Designing a small helical binder for a bacterial transcriptional activator domain

The chemical problem at this site was to cover a helical surface on which aromatic and aliphatic side chains lie among arginines and lysines. A binder has to shield the greasy groups from water without stranding the charges beside them. The target was a bacterial transcriptional activator domain-containing protein, and the binder a miniprotein of 67 residues.

Target sequence: MSAQKAIELYGGPFLAGETEQSWMVSIRERLRRKFLRNVSWLGNYWEKGEKSEKALECYERGLDVDELAEELYRHLIMCYQRLGRQAEALSVYRRCKRTLSASLGIEPSSETEAIYRTIRTQKR

Starting binder: MPDIDYLDSMLKFYLAAERGNIAEIAELIKEMVRKYGPDDPRTREILKILISSMSPEEREEVKELLS

Predicted structure:
Amino acid sequence: MSAQKAIELYGGPFLAGETEQSWMVSIRERLRRKFLRNVSWLGNYWEKGEKSEKALECYERGLDVDELAEELYRHLIMCYQRLGRQAEALSVYRRCKRTLSASLGIEPSSETEAIYRTIRTQKR
Amino acid sequence: MPDIDYLDSMLKFYLAAERGNIAEIAELIKEMVRKYGPDDPRTREILKILISSMSPEEREEVKELLS
């Protein structure tokens, strides 16, 4: 199996001299950060390529990891708006508001509220 | 350039790490190497994160599970 050789190439002698502090940062936190960065990049990539359904799936995967990532809610809302799926955009906004309130006791940011107002006024 | 399969792999690693399940992490490493190969940038990036984030005991446990 090549997996053991891959670890020996990158983990064995090279990491043998690494300080104890390098491993104290939790795997969870490092993977979370890297994952969210990739989500943002990939979602934008799909939107530029007019692949909105893939972008939606991408942003939802990000919220599975960090349900408090307000930027991802904004991406979802705007993406649904561009698709003309206003009901889904409003549902995402309510989910954002509910989650931030329940977990942090805060309201959505002014940027998120501005996006919400845009949705409400488009009916006219 | 990441793709949706890579995001799925990263999610599985995140969940395994959240549970503290070293055996699951070892199996995910095998799957990633099988899928992308040991030299693929995606495989190398995940291994670097995992190894630099593991204690010496965890690294040894993973090595044993992979042998």

All structures and outcomes here are computed predictions, and none has been tested at the bench. Each step mutated the best design so far, called the parent sequence, and was judged against it.

1. L7M was expected to weaken binding. It replaced a branched side chain in the binder's first helix with a more flexible one. Neither the starting binder nor the variant could be placed on the target with confidence, so there were no reliable contacts to explain the result. Leu7 stayed.

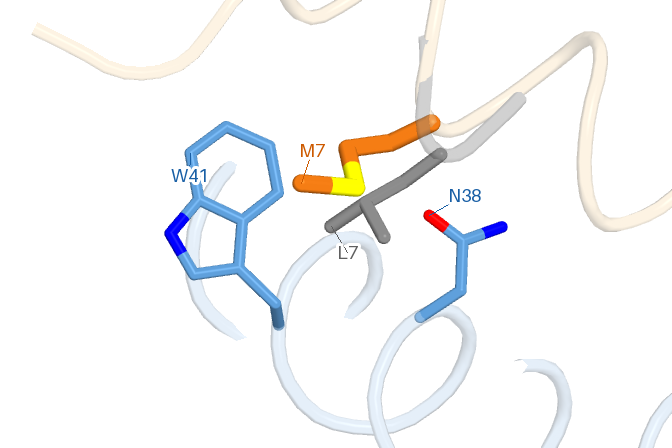
L7M near target Asn38 and Trp41, with the old side chain gray, the new one orange and target residues blue. The close-ups each come from a single predicted structure, whose polar contacts are dashed; the text goes by what most predictions agree on, which may be fewer bonds.

2. For S55P, the prediction was improved binding. Where the serine version had no dependable placement, the proline, in a binder loop, rested against the target's Phe14 and Trp23. Proline restricts the backbone and offers a nonpolar ring to aromatic neighbours, and either property may have helped. This became the parent sequence.

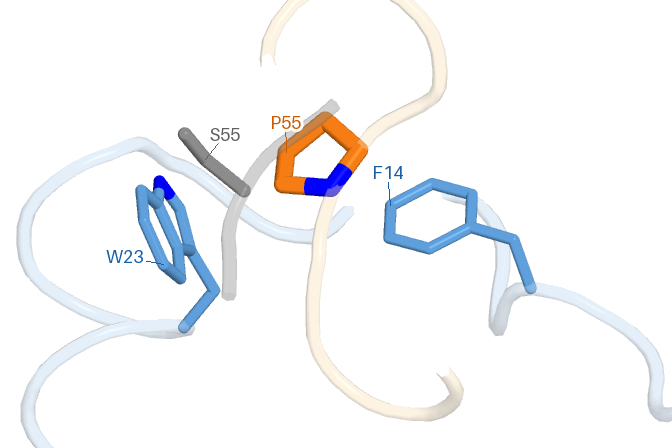
S55P with target Phe14 and Trp23.

3. In this binder, I4E with G20N boosted predicted binding. Ile4, in the first helix, had only grazed the target's Leu42, whereas glutamate lay against its Trp46. In a binder loop, Asn20 packed on target Met24, which glycine had hardly reached, and binder Met10 gained contact with target Asn38. The fuller contact may explain the gain, though neither mutation could be credited alone. Both were kept.

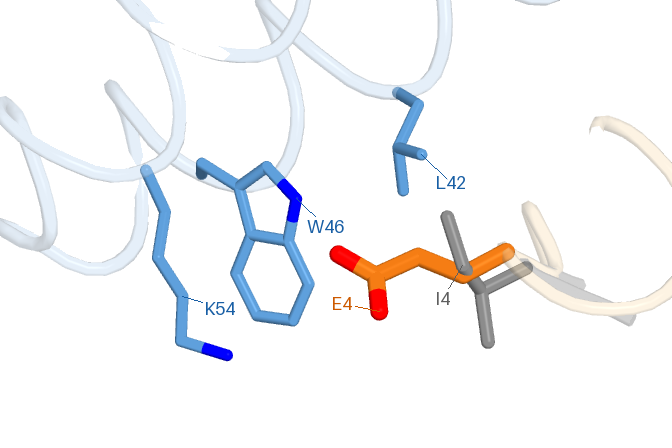
I4E with target Leu42, Trp46 and Lys54.

4. The E4I, I49V variant was predicted to bind less avidly than the parent sequence. Restoring isoleucine at position 4 traded the target's Trp46 for its Leu42. In the third helix, Val49 touched the same target residues as isoleucine, Arg30, Leu31 and Lys34, with one carbon fewer. Binder Phe13 and Tyr14 both lost target Leu31, which may have outweighed new contacts near the binder's amino terminus. The pair was dropped.

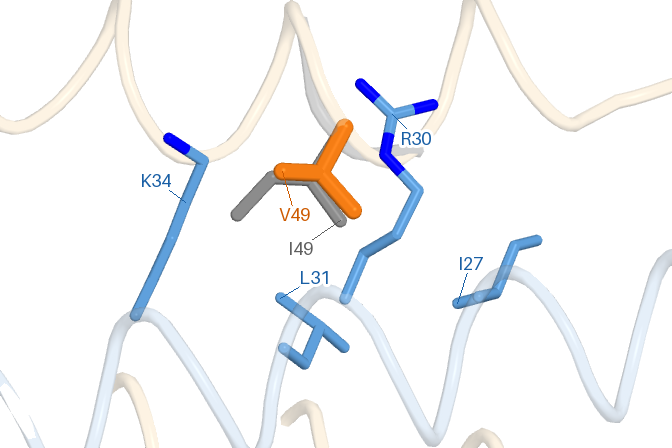
I49V with target Ile27, Arg30, Leu31 and Lys34.

5. In the L7V, L11A variant, predicted recognition of the target was better. Both first-helix side chains shrank. Leu7 had touched the target's Phe35, Asn38 and Val39, and valine retained only Asn38, while Ala11 kept Phe35 and added Val65. Binder Tyr14 exchanged target Arg28 for Asp66, and binder Leu15 reached target Val65. Less bulk may have let the helix settle differently against the surface. Both mutations were carried forward.

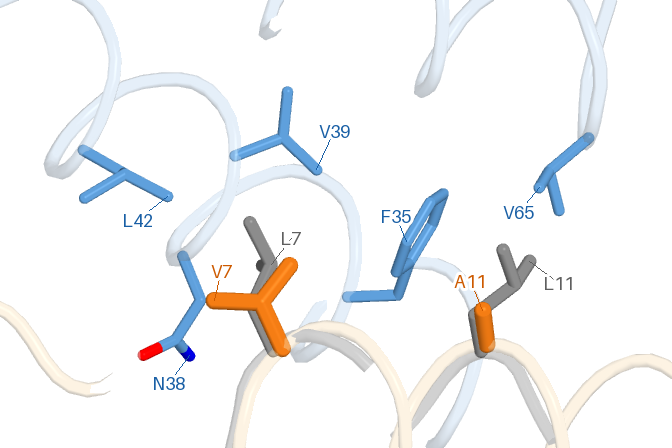
L7V and L11A with target Phe35, Asn38, Val39, Leu42 and Val65.

6. In the presence of Y6R, modelled binding appeared diminished. The first-helix tyrosine had packed on and hydrogen-bonded to the target's Lys34, whereas arginine touched Asn38 instead. Losing the ring and its hydrogen bond plausibly cost more than binder residues 10 and 14 recovered through new contacts. Tyr6 remained.

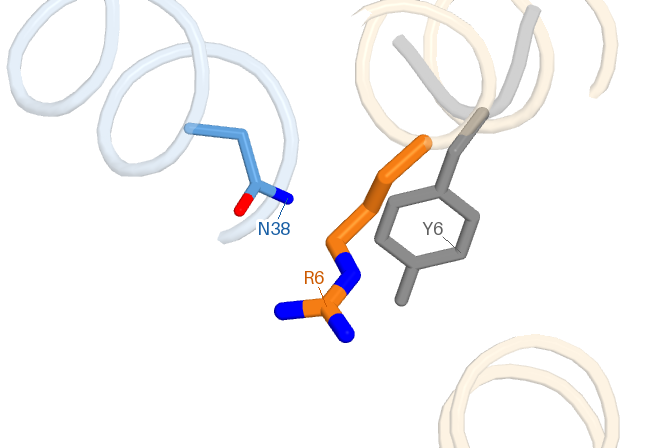
Y6R with target Asn38.

7. M10L was expected to improve binding. Both side chains reached from the first helix to the target's Lys34, Phe35 and Asn38, so a change of partners did not explain it. Leucine has fewer rotatable bonds and may have filled the same space at a smaller entropic cost. It joined the parent sequence.

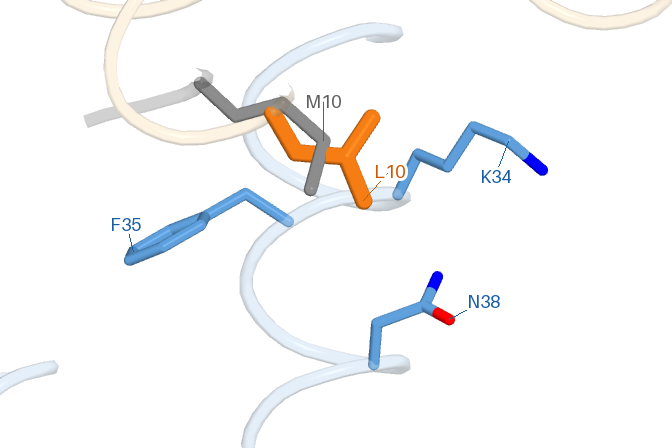
M10L with target Lys34, Phe35 and Asn38.

8. For E45R with L65V, the prediction was essentially unchanged binding. Glu45, in the third helix, had formed a salt bridge with the target's Lys34, which the like-charged arginine scarcely touched. In the fourth helix, Val65 met target Phe14, where leucine had no lasting contact. The binder also gained target Ala6 and Tyr10 while giving up some packing on Met24, Ile27 and Lys34. Gains and losses may have cancelled, and neither mutation was kept.

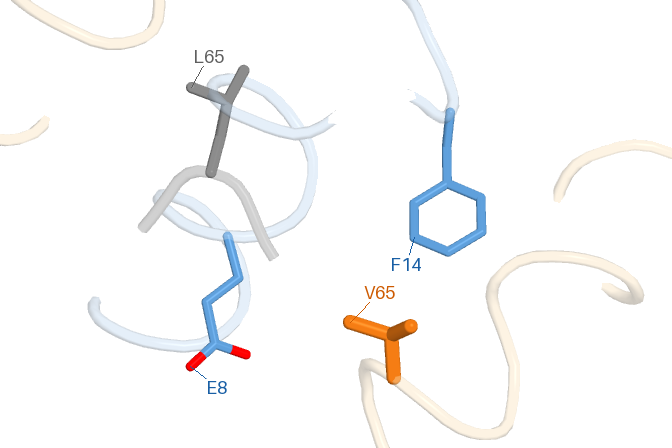
L65V with target Glu8 and Phe14.

9. In this binder, F13Y with E45S did not appreciably alter predicted binding. Tyr13, in the first helix, sat on the target's Leu31 as phenylalanine had, and Ser45 replaced the salt bridge to target Lys34 with a hydrogen bond. The binder shifted, its Pro2 reaching target Trp46 and its Tyr14 losing a hydrogen bond to target Asp66. Again the salt bridge seemed dispensable, at least alongside a second mutation. The parent sequence stood.

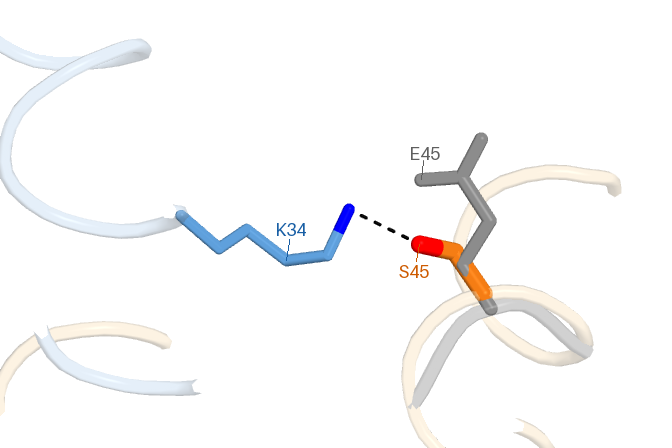
E45S with target Lys34.

10. The A17W, E58L variant was expected to bind about as well as the parent sequence. Ala17, in the first helix, had packed on the target's Arg28 and made a backbone hydrogen bond to it. Tryptophan spread across target Trp23, Met24, Ile27, Arg28 and Leu31, hydrogen-bonding to the Met24 backbone instead. In the fourth helix, Leu58 kept target Trp23 but swapped Phe14 for Ala3 and Ile7. The binder moved, however, and its Phe13, Ile22 and Ile46 lost contacts, perhaps offsetting the added surface. Neither mutation was retained.

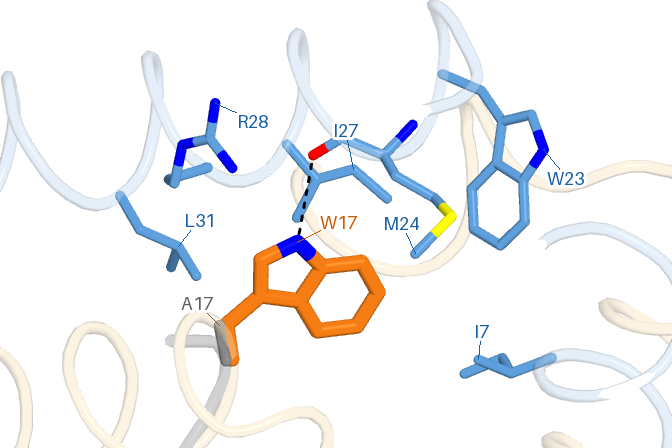
A17W with target Trp23, Met24, Ile27, Arg28 and Leu31.

11. In the P55E variant, predicted recognition of the target was poorer. The loop proline had rested on the target's Trp23, but glutamate found no stable partner, and the binder shifted so that its Ala11 left target Val65. As with serine earlier, a more flexible, polar residue seemed a poor substitute for the ring. Pro55 stayed.

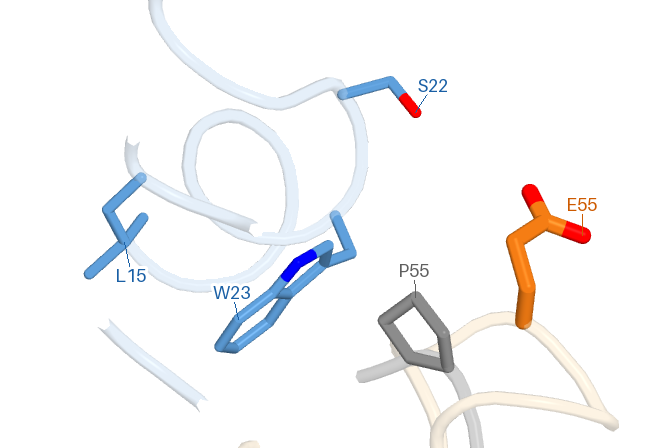
P55E with target Leu15, Ser22 and Trp23.

12. In the presence of Y6D and A17Y, modelled binding appeared sharply diminished. Tyr6 by now only brushed the target's Lys34 and Asn38, and aspartate made no steady contact. Tyr17 packed on target Ile27, Arg28 and Leu31, but the backbone hydrogen bond to Arg28 was gone. The binder shifted, gaining contacts near its amino terminus while its Ile22 and Leu50 lost theirs. Bulk at 17 alone was a doubtful explanation, since tryptophan had been tolerated in another pairing, and aspartate's poor helix propensity may have contributed. Both were discarded.

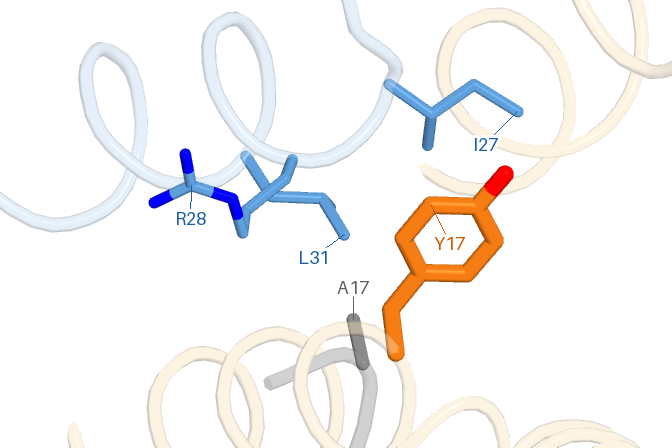
A17Y with target Ile27, Arg28 and Leu31.

13. F13W was expected to weaken binding. Tryptophan packed on the target's Leu31 just as phenylalanine had, but the binder's position changed. The contacts offered no clear cause. Since tyrosine had been accommodated alongside E45S, the larger double ring may simply have fitted less well. Phe13 was retained.

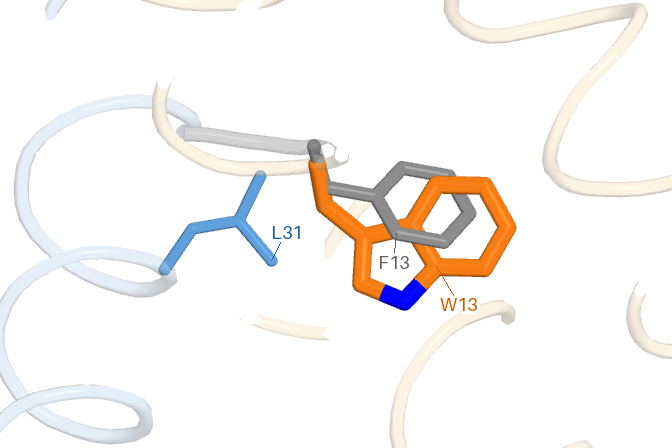
F13W with target Leu31.

14. For K63M, the prediction was binding much like that of the parent sequence. Neither side chain at this fourth-helix position held on to the target, so the added hydrophobicity apparently had nothing to act on. The binder shifted and its Leu50 left target Ile27, at no evident cost. The mutation was not kept.

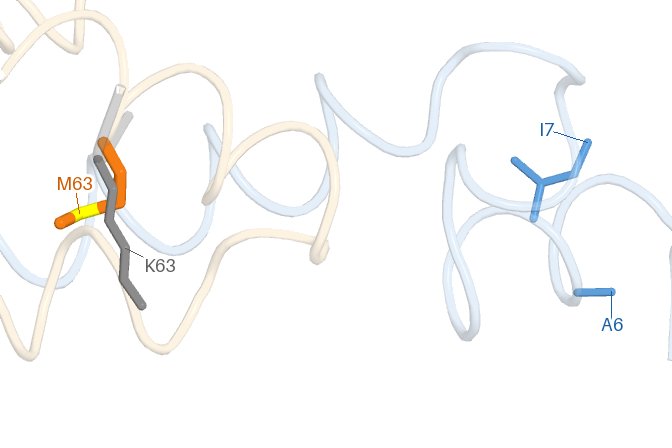
K63M near target Ala6 and Ile7.

15. In this binder, S67E made no real difference to predicted binding. The binder's carboxy-terminal residue had no persistent contact as either serine or glutamate. Although the pose moved, the new charge probably just faced solvent. Ser67 remained.

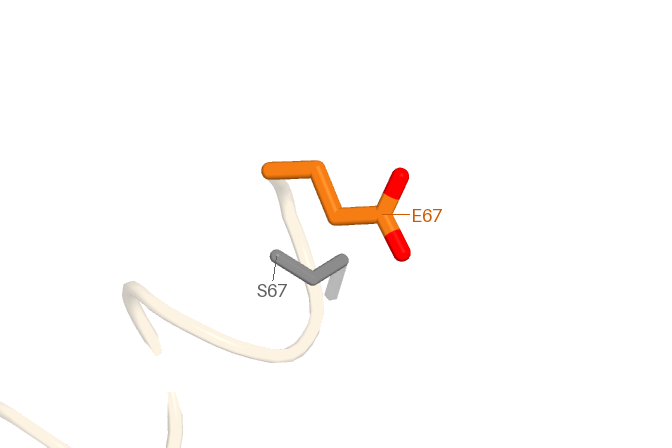
S67E, with no target residue close enough to be drawn.

16. The D3L, I22M variant was predicted to bind more avidly than the parent sequence. Asp3 had lacked a steady partner, whereas leucine packed from the first helix on the target's Asn38 and Leu42. In the second helix, Met22 kept isoleucine's contact with target Met24 and added Trp23. As the binder shifted, its Val7 gained target Val39 and Leu42, its Ala11 left Val65, and its Tyr14 returned from Asp66 to Arg28. Extra nonpolar cover at both ends of the site was a plausible cause, though the two contributions could not be separated. Both entered the parent sequence.

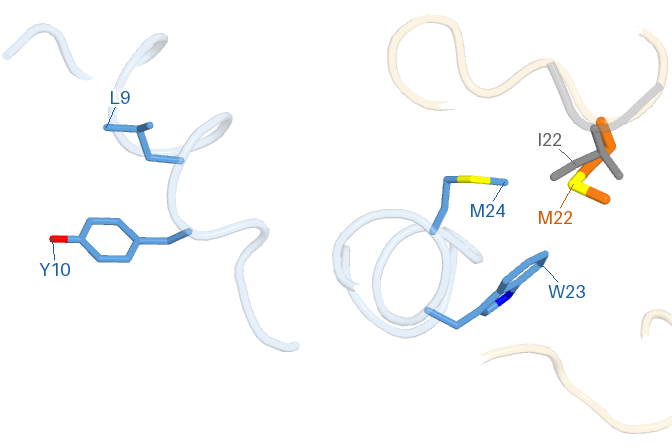
I22M with target Leu9, Tyr10, Trp23 and Met24.

17. In the A11R, L50E variant, predicted recognition of the target was far poorer. Arg11 kept alanine's contact with the target's Phe35 and reached Val65. Glu50, in the third helix, only skimmed target Ile27 and Leu31, as leucine had. The binder moved, and its Leu15, Ala17 and Ile25 lost packing on target Val65, Arg28 and Met24, respectively. Both mutations put charge beside nonpolar surface, and arginine may also have crowded the first helix, so either could have been responsible. Neither was kept.

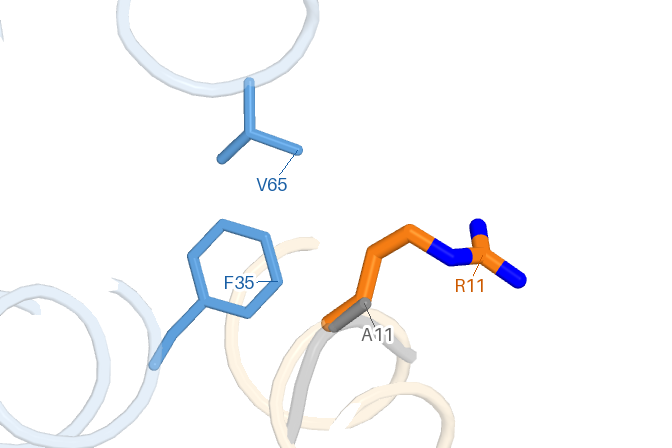
A11R with target Phe35 and Val65.

18. In the presence of Y14D, modelled binding appeared greatly diminished. The first-helix tyrosine had lain against the target's Arg28, Leu31, Arg32 and Val65. Aspartate formed salt bridges with both arginines but gave up that packing. The binder shifted, its Leu10 and Leu15 lost contacts, and its Ala17 lost the backbone hydrogen bond to target Arg28. Exposed ion pairs, which compete with water, apparently could not replace a broad aromatic ring. Tyr14 stayed.

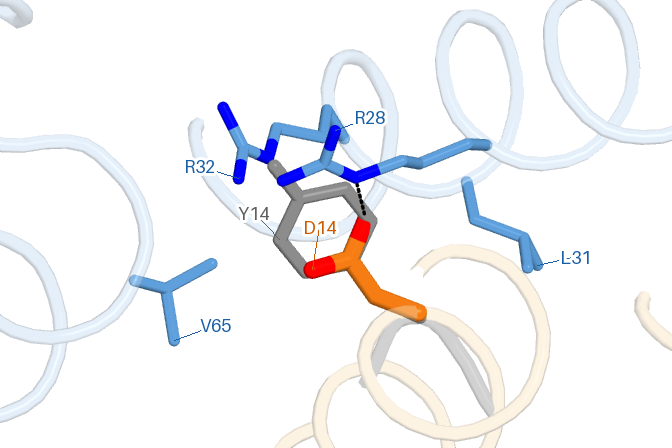
Y14D with target Arg28, Leu31, Arg32 and Val65.

The best design overall came from step 16 and carried D3L, I4E, L7V, M10L, L11A, G20N, I22M and S55P. It was predicted to bind far better than the starting sequence, with a confidently modelled interface.

Final binder: MPLEDYVDSLAKFYLAAERNNMAEIAELIKEMVRKYGPDDPRTREILKILISSMPPEEREEVKELLS

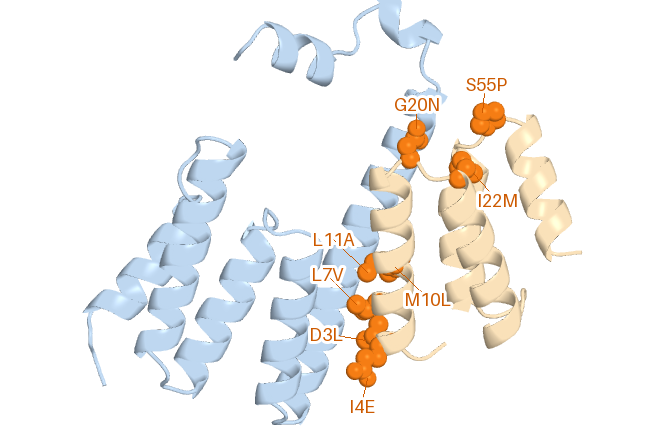
The final complex, with the target pale blue, the binder pale orange and side chains that differ from the start as orange spheres.

Overall, the predictions favored a closely fitted, largely nonpolar first helix. Binder Leu3, Val7, Leu10 and Ala11 covered the target surface around Phe35, Asn38, Val39 and Leu42, with the smaller side chains at 7 and 11 preferred as a pair. Binder Glu4 lay on target Leu42 and Trp46. Aromatic residues suited binder positions 6, 13 and 14, with Phe13 on target Leu31 and Tyr14 spanning Arg28, Leu31, Arg32 and Val65, while binder Ala17 made the backbone hydrogen bond to Arg28.

At the other end, the models favored binder Pro55 and Met22 against target Trp23, with binder Ile49 on the neighbouring Arg30, Leu31 and Lys34. Polar contacts completed the interface: binder Asp8 and Glu45 paired with target Arg61 and Lys34, and binder Ser52 and Ser53 hydrogen-bonded to target Arg30 and Ser26. Of these polar residues only Glu45 was varied, and it seemed replaceable. The substitutions at binder positions 63 and 67 offered nothing.

The predictions argued against arginine at binder position 6, tryptophan at 13, glutamate at 55, and the pairs E4I with I49V, Y6D with A17Y, and A11R with L50E. They also strongly disfavored trading the ring at 14 for aspartate, even with two target arginines there to receive it.